The target is an AlpA family transcriptional regulator from the Rhizobium/Agrobacterium group.

Target sequence: MHKFDNPNALLTLEEVAEYVGCARSTVYRLVAEGELPRFFKIGKINFMRVATLRTFIEKREQSALAA

Starting nanobody, numbered sequentially along the chain: QVQLVESGGGLVQAGDSLRLSCAASGRTSFVLFDGWFRQALGKEREFVAVIMQVSGRTYYTDSVKGRFTISRDNAKNTVYLQMNSLKPEDTAVYYCARNTSLGNVTVGRPSDYDYWGQGTQVTVSS

Predicted complex (target, then binder):
Amino acid sequence: MHKFDNPNALLTLEEVAEYVGCARSTVYRLVAEGELPRFFKIGKINFMRVATLRTFIEKREQSALAA
Amino acid sequence: QVQLVESGGGLVQAGDSLRLSCAASGRTSFVLFDGWFRQALGKEREFVAVIMQVSGRTYYTDSVKGRFTISRDNAKNTVYLQMNSLKPEDTAVYYCARNTSLGNVTVGRPSDYDYWGQGTQVTVSS
């Protein structure tokens, strides 16, 4: 099973950047602008749950179809 | 910046198949969806098909449903349009397009696509 198929898997910043296909700095900018979900910390490391990221993006995809 | 390059167009007979490719190159940005449009001589550019980046859902204009299939190979950064059972009315220049915006966008609206290929001619003779 690929990590991105597991809704409970945790993504680091680098993994989020890989998933959406952009630079790490772009991920931070999109989060700051509300265009991606916020990270949470475990210790010193920022994480985002796969389910959170997928749901957030899928809402944007659905909006593009409905309009 | 992203560059999109279509290939695979040509002259075929009604009933034939063609596979169009859209290779993306350059610095990548966020992708929400990729689509195919076509423009017949003297007509406006019309939506053909779209594939969503995350969900993988596909959507087609009614006239191509069941005959055309859009797909993606993320490893090659390439989007395909498999066109089966071609008809003379499918004759057009086919364009691939990419949306990189999370804003209020619509799949069927050409102005909502940030990047466009140069187009590839498909001609279907009877």
């Amino acid at each position: 099973m690929h990590k991105f198929d597991n809704p409970n898997a945790l993504l680091t910043l680098e993994e989020v950047a890989e998933y959406v296909g952009c630079a790490r700095s772009t991920v931070y900018r999109l989060v700051a602008e509300g265009e991606l979900p916020r990270f949470f910390k475990i210790g010193k490391i920022n994480f985002m749950r796969v389910a959170t990221l997928r749901t957030f993006i899928e809402k944007r995809e659905q909006s593009a179809l409905a309009a | 910046q992203v560059q999109l390059v279509e290939s695979g167009g040509g002259l075929v007979q009604a009933g034939d198949s063609l596979r169009l490719s859209c290779a993306a190159s350059g610095r990548t940005s966020f992708v929400l969806f990729d689509g195919w449009f076509r423009q017949a001589l003297g007509k406006e550019r019309e939506f053909v098909a779209v594939i969503m980046q995350v969900s993988g859902r596909t959507y087609y204009t009614d006239s191509v449903k069941g005959r055309f299939t859009i797909s993606r190979d993320n490893a090659k950064n390439t989007v395909y349009l498999q066109m089966n059972s071609l008809k003379p009315e499918d004759t057009a220049v086919y364009y691939c397009a990419r949306n990189t915006s999370l804003g209020n966008v619509t799949v069927g609206r050409p102005s909502d696509y940030d990047y466009w290929g140069q187009g590839t001619q498909v001609t279907v003779s009877s």

Every structure and every statement about binding here comes from computation, not from experiment.

## Design 1: V54->T

The first change is V54->T, in the binder's CDR2. The starting nanobody cannot be placed reliably on the target, so the valine's contacts are unknown.

The result is a large predicted gain, and this design becomes the template for the next changes. T54 rests against target R54, I57 and E58, and its backbone hydrogen-bonds to target R54 and E61. Threonine keeps valine's branched shape but swaps a methyl for a hydroxyl, which probably suits a helix face that mixes greasy and charged groups.

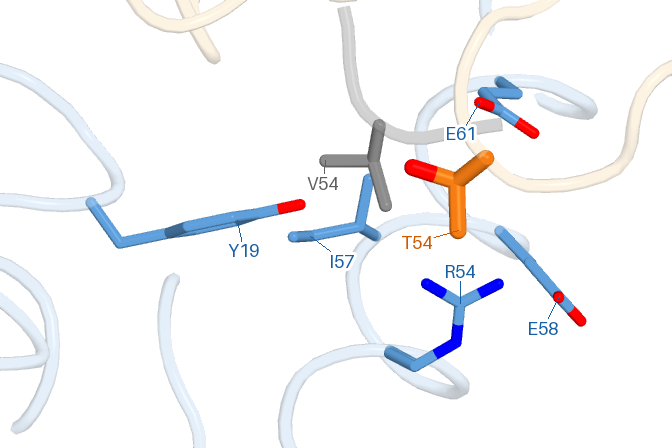
V54->T beside target Y19, R54, I57, E58 and E61, with the old side chain in gray, the new one in orange and target residues in blue. Throughout, dashed lines are the polar contacts of just the one model drawn; some don't hold up in repeat predictions, and the text doesn't count them.

## Design 2: S55->R

Next door in CDR2 comes S55->R. The serine lies against target E58 and hydrogen-bonds to target E61 through both its backbone and its side chain.

Predicted affinity falls sharply, and the template keeps S55. The variant has no dependable binding position. Arginine might seem a natural partner for glutamates, but it is probably too long to reproduce serine's close fit.

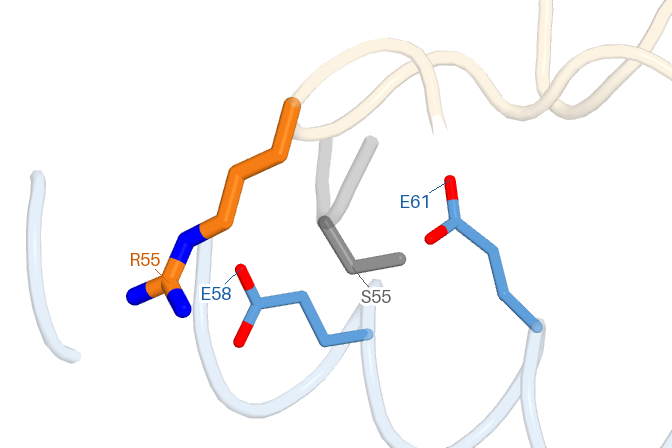
S55->R with target E58 and E61.

## Design 3: N104->R, G108->R

Two arginines enter CDR3, through N104->R and G108->R. Neither original residue touches the target consistently.

Predicted affinity is higher, and both changes pass into the template. R108 hydrogen-bonds to the backbone of target L65, while R104 sits near target R60, a potentially repulsive pairing. The new bond is a plausible source of the gain, but neither change is tested alone.

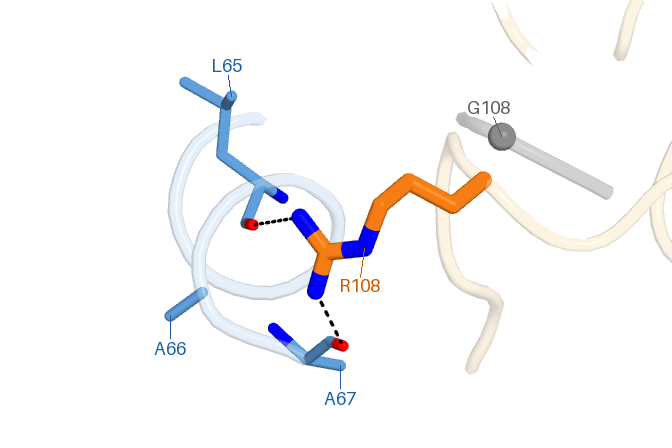
G108->R with target L65, A66 and A67.

## Design 4: R57->L

In CDR2, R57->L replaces an arginine that only grazes target Q62 and L65.

This brings a large predicted loss, so R57 stays. Leucine makes fuller contact with both target residues, yet binder F33 loses target A64, and binder T54 loses its bond to target R54 and its contact with target I57. The closer local fit seems to come at the expense of the surrounding interface.

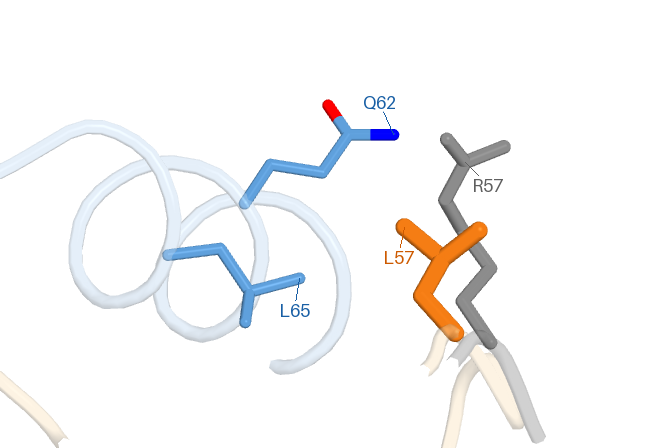
R57->L with target Q62 and L65.

## Design 5: S29->E, Q53->V, T54->I, R104->L

This design combines S29->E in CDR1, Q53->V and T54->I in CDR2, and R104->L in CDR3. S29 has no regular partner, and Q53 bonds through its backbone to target E61. T54 engages target R54, I57, E58 and E61, and R104 lies near target R60.

Predicted affinity is much lower, and the template stands. I54 now leans on target Y19, V20 and I57 without the former backbone bonds. V53 and L104 make no lasting contact, and E29 brushes target G21 and C22. Binder F30 and L102 move to target L30 and E35 respectively, while binder L32 and S55 lose contacts with target E61 and E58. The nanobody appears to have slid, though no single change can be blamed.

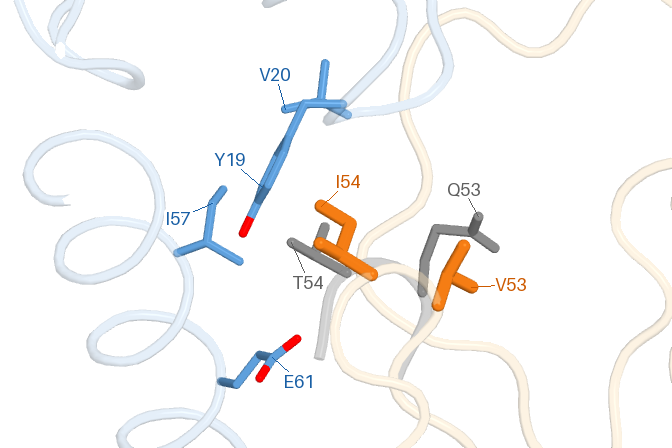
T54->I and Q53->V with target Y19, V20, I57 and E61, the old binder laid onto the new pose.

## Design 6: G103->N

G103->N adds a side chain in CDR3, where the glycine lightly touches target R60.

Predicted affinity drops steeply, and the glycine is retained. N103 only skims target L30, E35 and R60, while binder F33 loses target A64 and binder T54 loses target R54 and I57. The loop may need glycine's small size or flexibility to seat the rest of the binder.

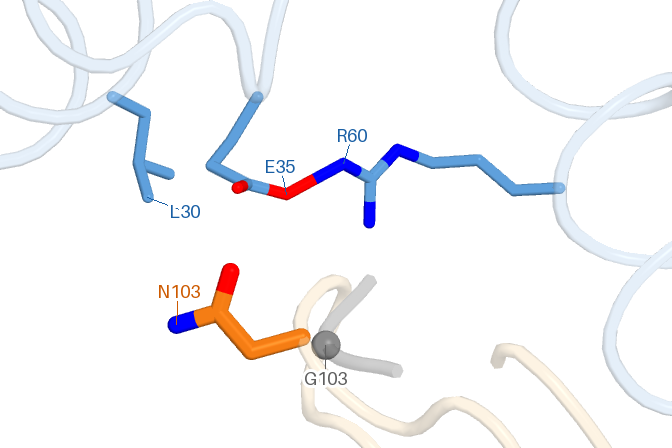
G103->N with target L30, E35 and R60.

## Design 7: S29->G

S29->G removes a CDR1 side chain that has no consistent contact with the target.

Predicted affinity is essentially unchanged, and the template keeps its serine. Glycine finds no partner either, suggesting that this side chain contributes little.

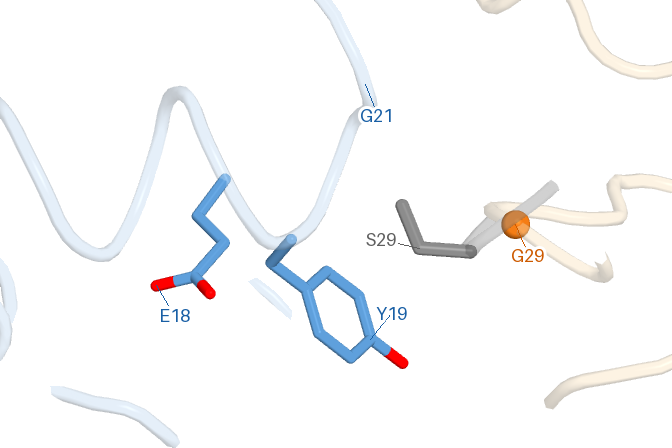
S29->G with target E18, Y19 and G21.

## Design 8: S29->L, T54->I, R57->A, L102->G

Here S29->L, T54->I, R57->A and L102->G span all three CDRs. S29 is free of the target, T54 lies along target R54, I57, E58 and E61, and R57 grazes target Q62 and L65. L102 rests on target V20, and its backbone bonds to target R60.

The predicted loss is large, and none of the changes is kept. No reliable complex emerges. Stripping away the leucine side chain and the threonine hydroxyl could each contribute, but the effects cannot be separated.

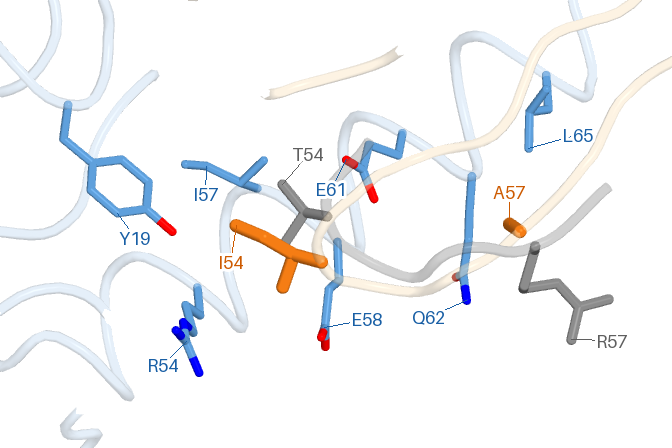
T54->I and R57->A with target Y19, R54, I57, E58, E61, Q62 and L65.

## Design 9: S29->E, L32->I, S55->D, V107->E

The changes are S29->E and L32->I in CDR1, S55->D in CDR2, and V107->E in CDR3. S29 has no partner, L32 touches target E61, and S55 meets target E58 and E61. V107 covers target A64 and L65 and forms a backbone-to-backbone hydrogen bond with that alanine.

Predicted affinity falls a long way, leaving the template as it is. The binder's position becomes uncertain. In the earlier arrangement, D55 would face acidic residues and E107 would put a charge on a nonpolar patch. Both are reasonable suspects, though neither is isolated.

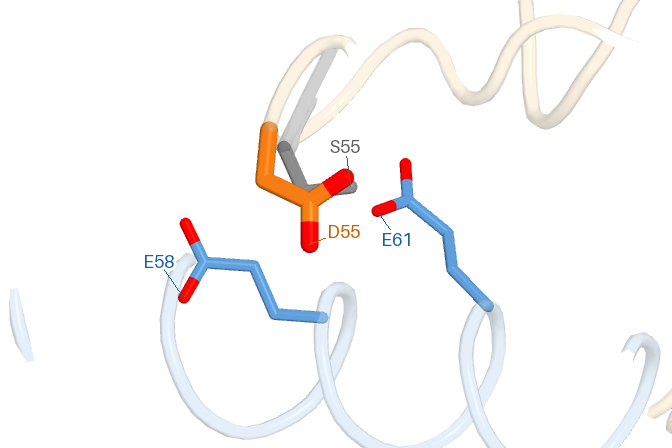
S55->D with target E58 and E61, the variant laid onto the earlier design's pose.

## Design 10: L102->Q

L102->Q puts a polar side chain in place of the CDR3 leucine that contacts target V20 and bonds through its backbone to target R60.

The outcome is a large predicted loss, so leucine remains. Q102 makes only faint contact with target L30 and R60. Binder R108 loses its bond to target L65, and binder R104 moves away from target R60. Hydrophobic contact with the target's V20 probably helps hold the whole loop in place.

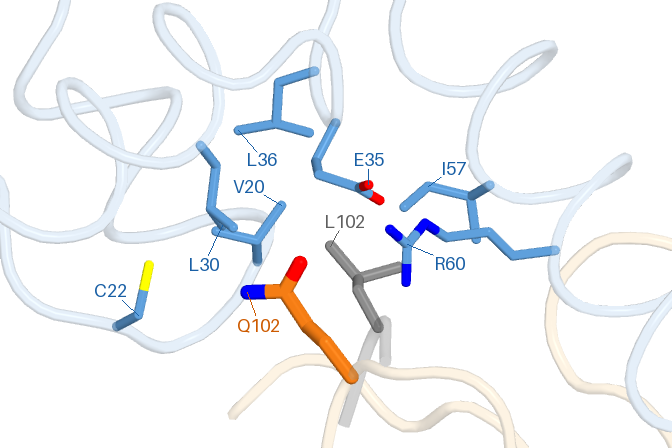
L102->Q with target V20, C22, L30, E35, L36, I57 and R60.

## Design 11: T54->S

T54->S removes a methyl group in CDR2. The threonine lies against target R54, I57 and E58, with backbone bonds to target R54 and E61.

Predicted affinity is far lower, and T54 is kept. Serine retains the backbone bond to target E61 and adds a side-chain bond to target E58, and binder G103 gains a backbone bond to target R60. However, the snug nonpolar contacts and the bond to target R54 disappear. Taken with the valine of the starting design, this suggests that the position needs both methyl and hydroxyl.

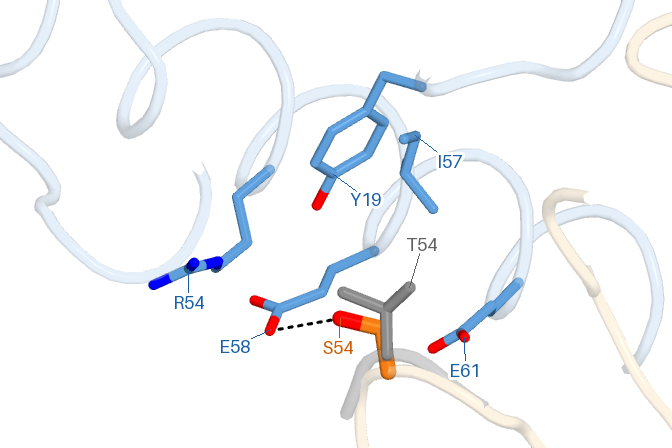
T54->S with target Y19, R54, I57, E58 and E61.

## Design 12: M52->K, G103->Y

This design pairs M52->K in CDR2 with G103->Y in CDR3. The methionine rests against target E61 and L65, and the glycine just reaches target R60.

Predicted affinity falls heavily, and both changes are dropped. The complex cannot be modelled with confidence. Lysine may bury a charge beside the target's leucine, or tyrosine may crowd the loop, as asparagine possibly does in design 6.

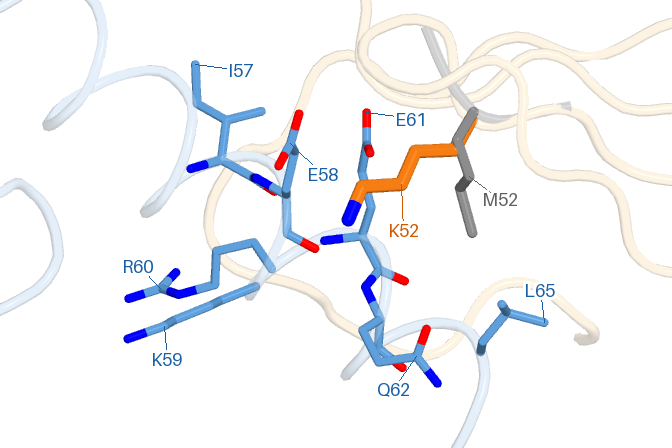
M52->K with target I57, E58, K59, R60, E61, Q62 and L65, the variant laid onto the earlier design's pose.

## Design 13: R57->M

R57->M offers a flexible, uncharged side chain where the CDR2 arginine lightly touches target Q62 and L65.

A large predicted loss follows, and the template is unaltered. M57 settles against target L65, but binder F33 loses target A64, binder T54 loses its bond to target R54, and binder S55 loses contact with target E58. As with leucine, a hydrophobic residue here seems to unsettle other contacts. Arginine's own light contacts do not explain its importance.

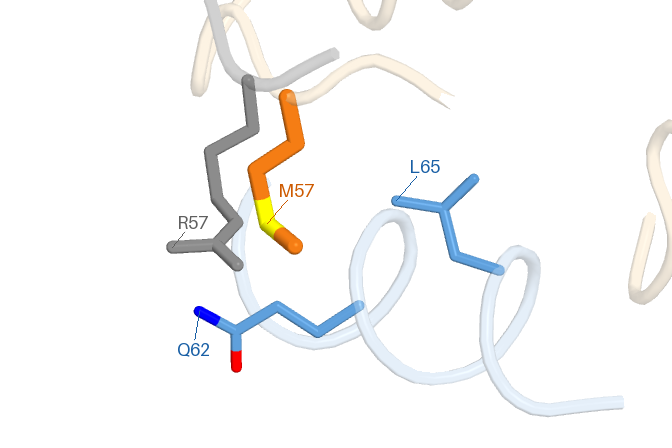
R57->M with target Q62 and L65.

## Design 14: Q53->G, T106->S, S111->G, D114->S

Four side chains shrink: Q53->G in CDR2, and T106->S, S111->G and D114->S in CDR3. Q53 has a backbone bond to target E61. T106 touches target A67 and bonds to the backbones of target A64 and A67. S111 and D114 have no regular target contact.

Predicted affinity rises, and this design becomes the template. S106 keeps the contacts with target A67 but not the bond to target A64. G53 only brushes target E61, binder L32 loosens from that same residue, and G111 and S114 remain unengaged. These contacts do not explain the gain, and no one change can take the credit.

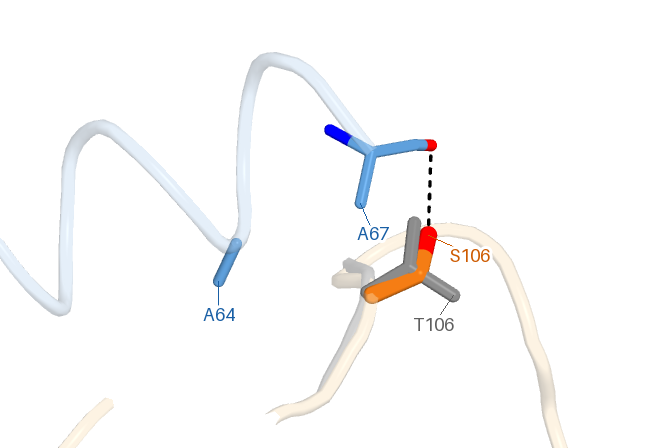
T106->S with target A64 and A67.

## Design 15: F30->D, L32->R

F30->D and L32->R place charges in CDR1. The phenylalanine sits against target Y19, V20 and I57, while the leucine skims target I57, R60 and E61.

Predicted affinity is lower, so neither change carries forward. D30 only grazes target V20 and G21. R32 bonds to the backbone of target V20 and binder T54 gains a bond to target E61, but binder F33 loses target A64 and binder R104 leaves target R60. The new bonds probably cannot repay the loss of an aromatic ring on a hydrophobic patch.

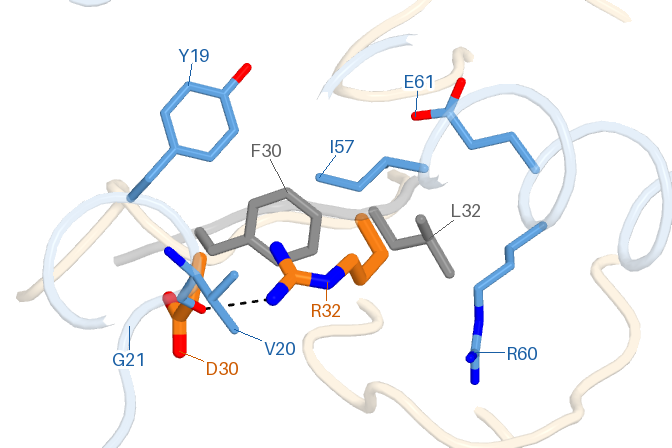
F30->D and L32->R with target Y19, V20, G21, I57, R60 and E61.

## Design 16: F30->V, L102->R

F30->V in CDR1 accompanies L102->R in CDR3. Both original residues touch target V20. F30 also meets target Y19 and I57, and L102 has a backbone bond to target R60.

The predicted loss is large, and the template holds. No trustworthy binding position is found. Valine may cover too little of the patch, and arginine would bring a positive charge near target R60, but their separate effects are unknown.

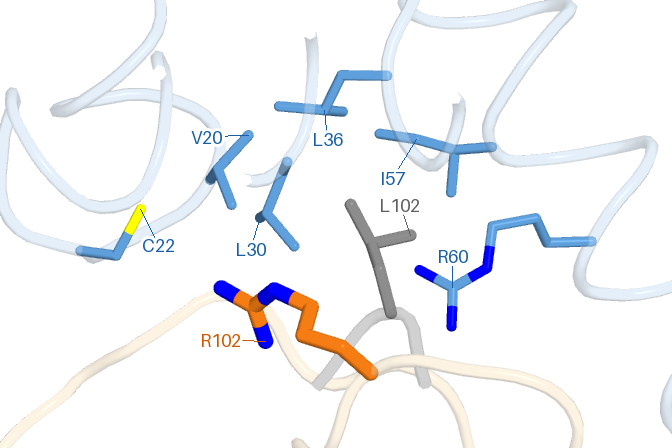
L102->R with target V20, C22, L30, L36, I57 and R60.

## What the predictions favor

Design 14 is the best overall, carrying Q53->G, V54->T, N104->R, T106->S, G108->R, S111->G and D114->S. Its predicted affinity is far higher than that of the start, with moderate confidence in the modelled interface.

Final sequence: QVQLVESGGGLVQAGDSLRLSCAASGRTSFVLFDGWFRQALGKEREFVAVIMGTSGRTYYTDSVKGRFTISRDNAKNTVYLQMNSLKPEDTAVYYCARNTSLGRVSVRRPGDYSYWGQGTQVTVSS

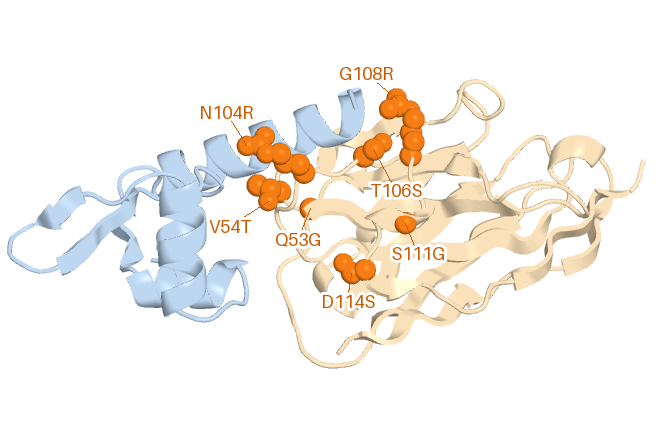
The whole final complex, with the target in pale blue, the binder in pale orange and side chains that differ from the start as orange spheres.

On the target patch formed by Y19, V20 and I57, the predictions favor substantial hydrophobic side chains, supplied by binder F30 and L102. Along the target helix at I57, E58 and E61, they favor small hydroxyl-bearing residues: threonine specifically at binder position 54, and serine at 55. Binder M52 also rests on target E61.

At the end of the target chain, binder F33, Y59 and V107 cover target A64 and L65, while binder S106, V107 and R108 hydrogen-bond to the exposed backbone. Arginines suit the polar margins. In the final model, binder R57 bonds to target Q62, and binder R104 forms a salt bridge with target E35 despite lying near target R60.

The predictions argue against polar replacements for binder L102, hydrophobic replacements for binder R57, and a side chain at binder position 103. With less certainty, they also disfavor charges at binder positions 30, 52, 55 and 107. An added contact is worth little if it displaces the ones that already hold the binder in place.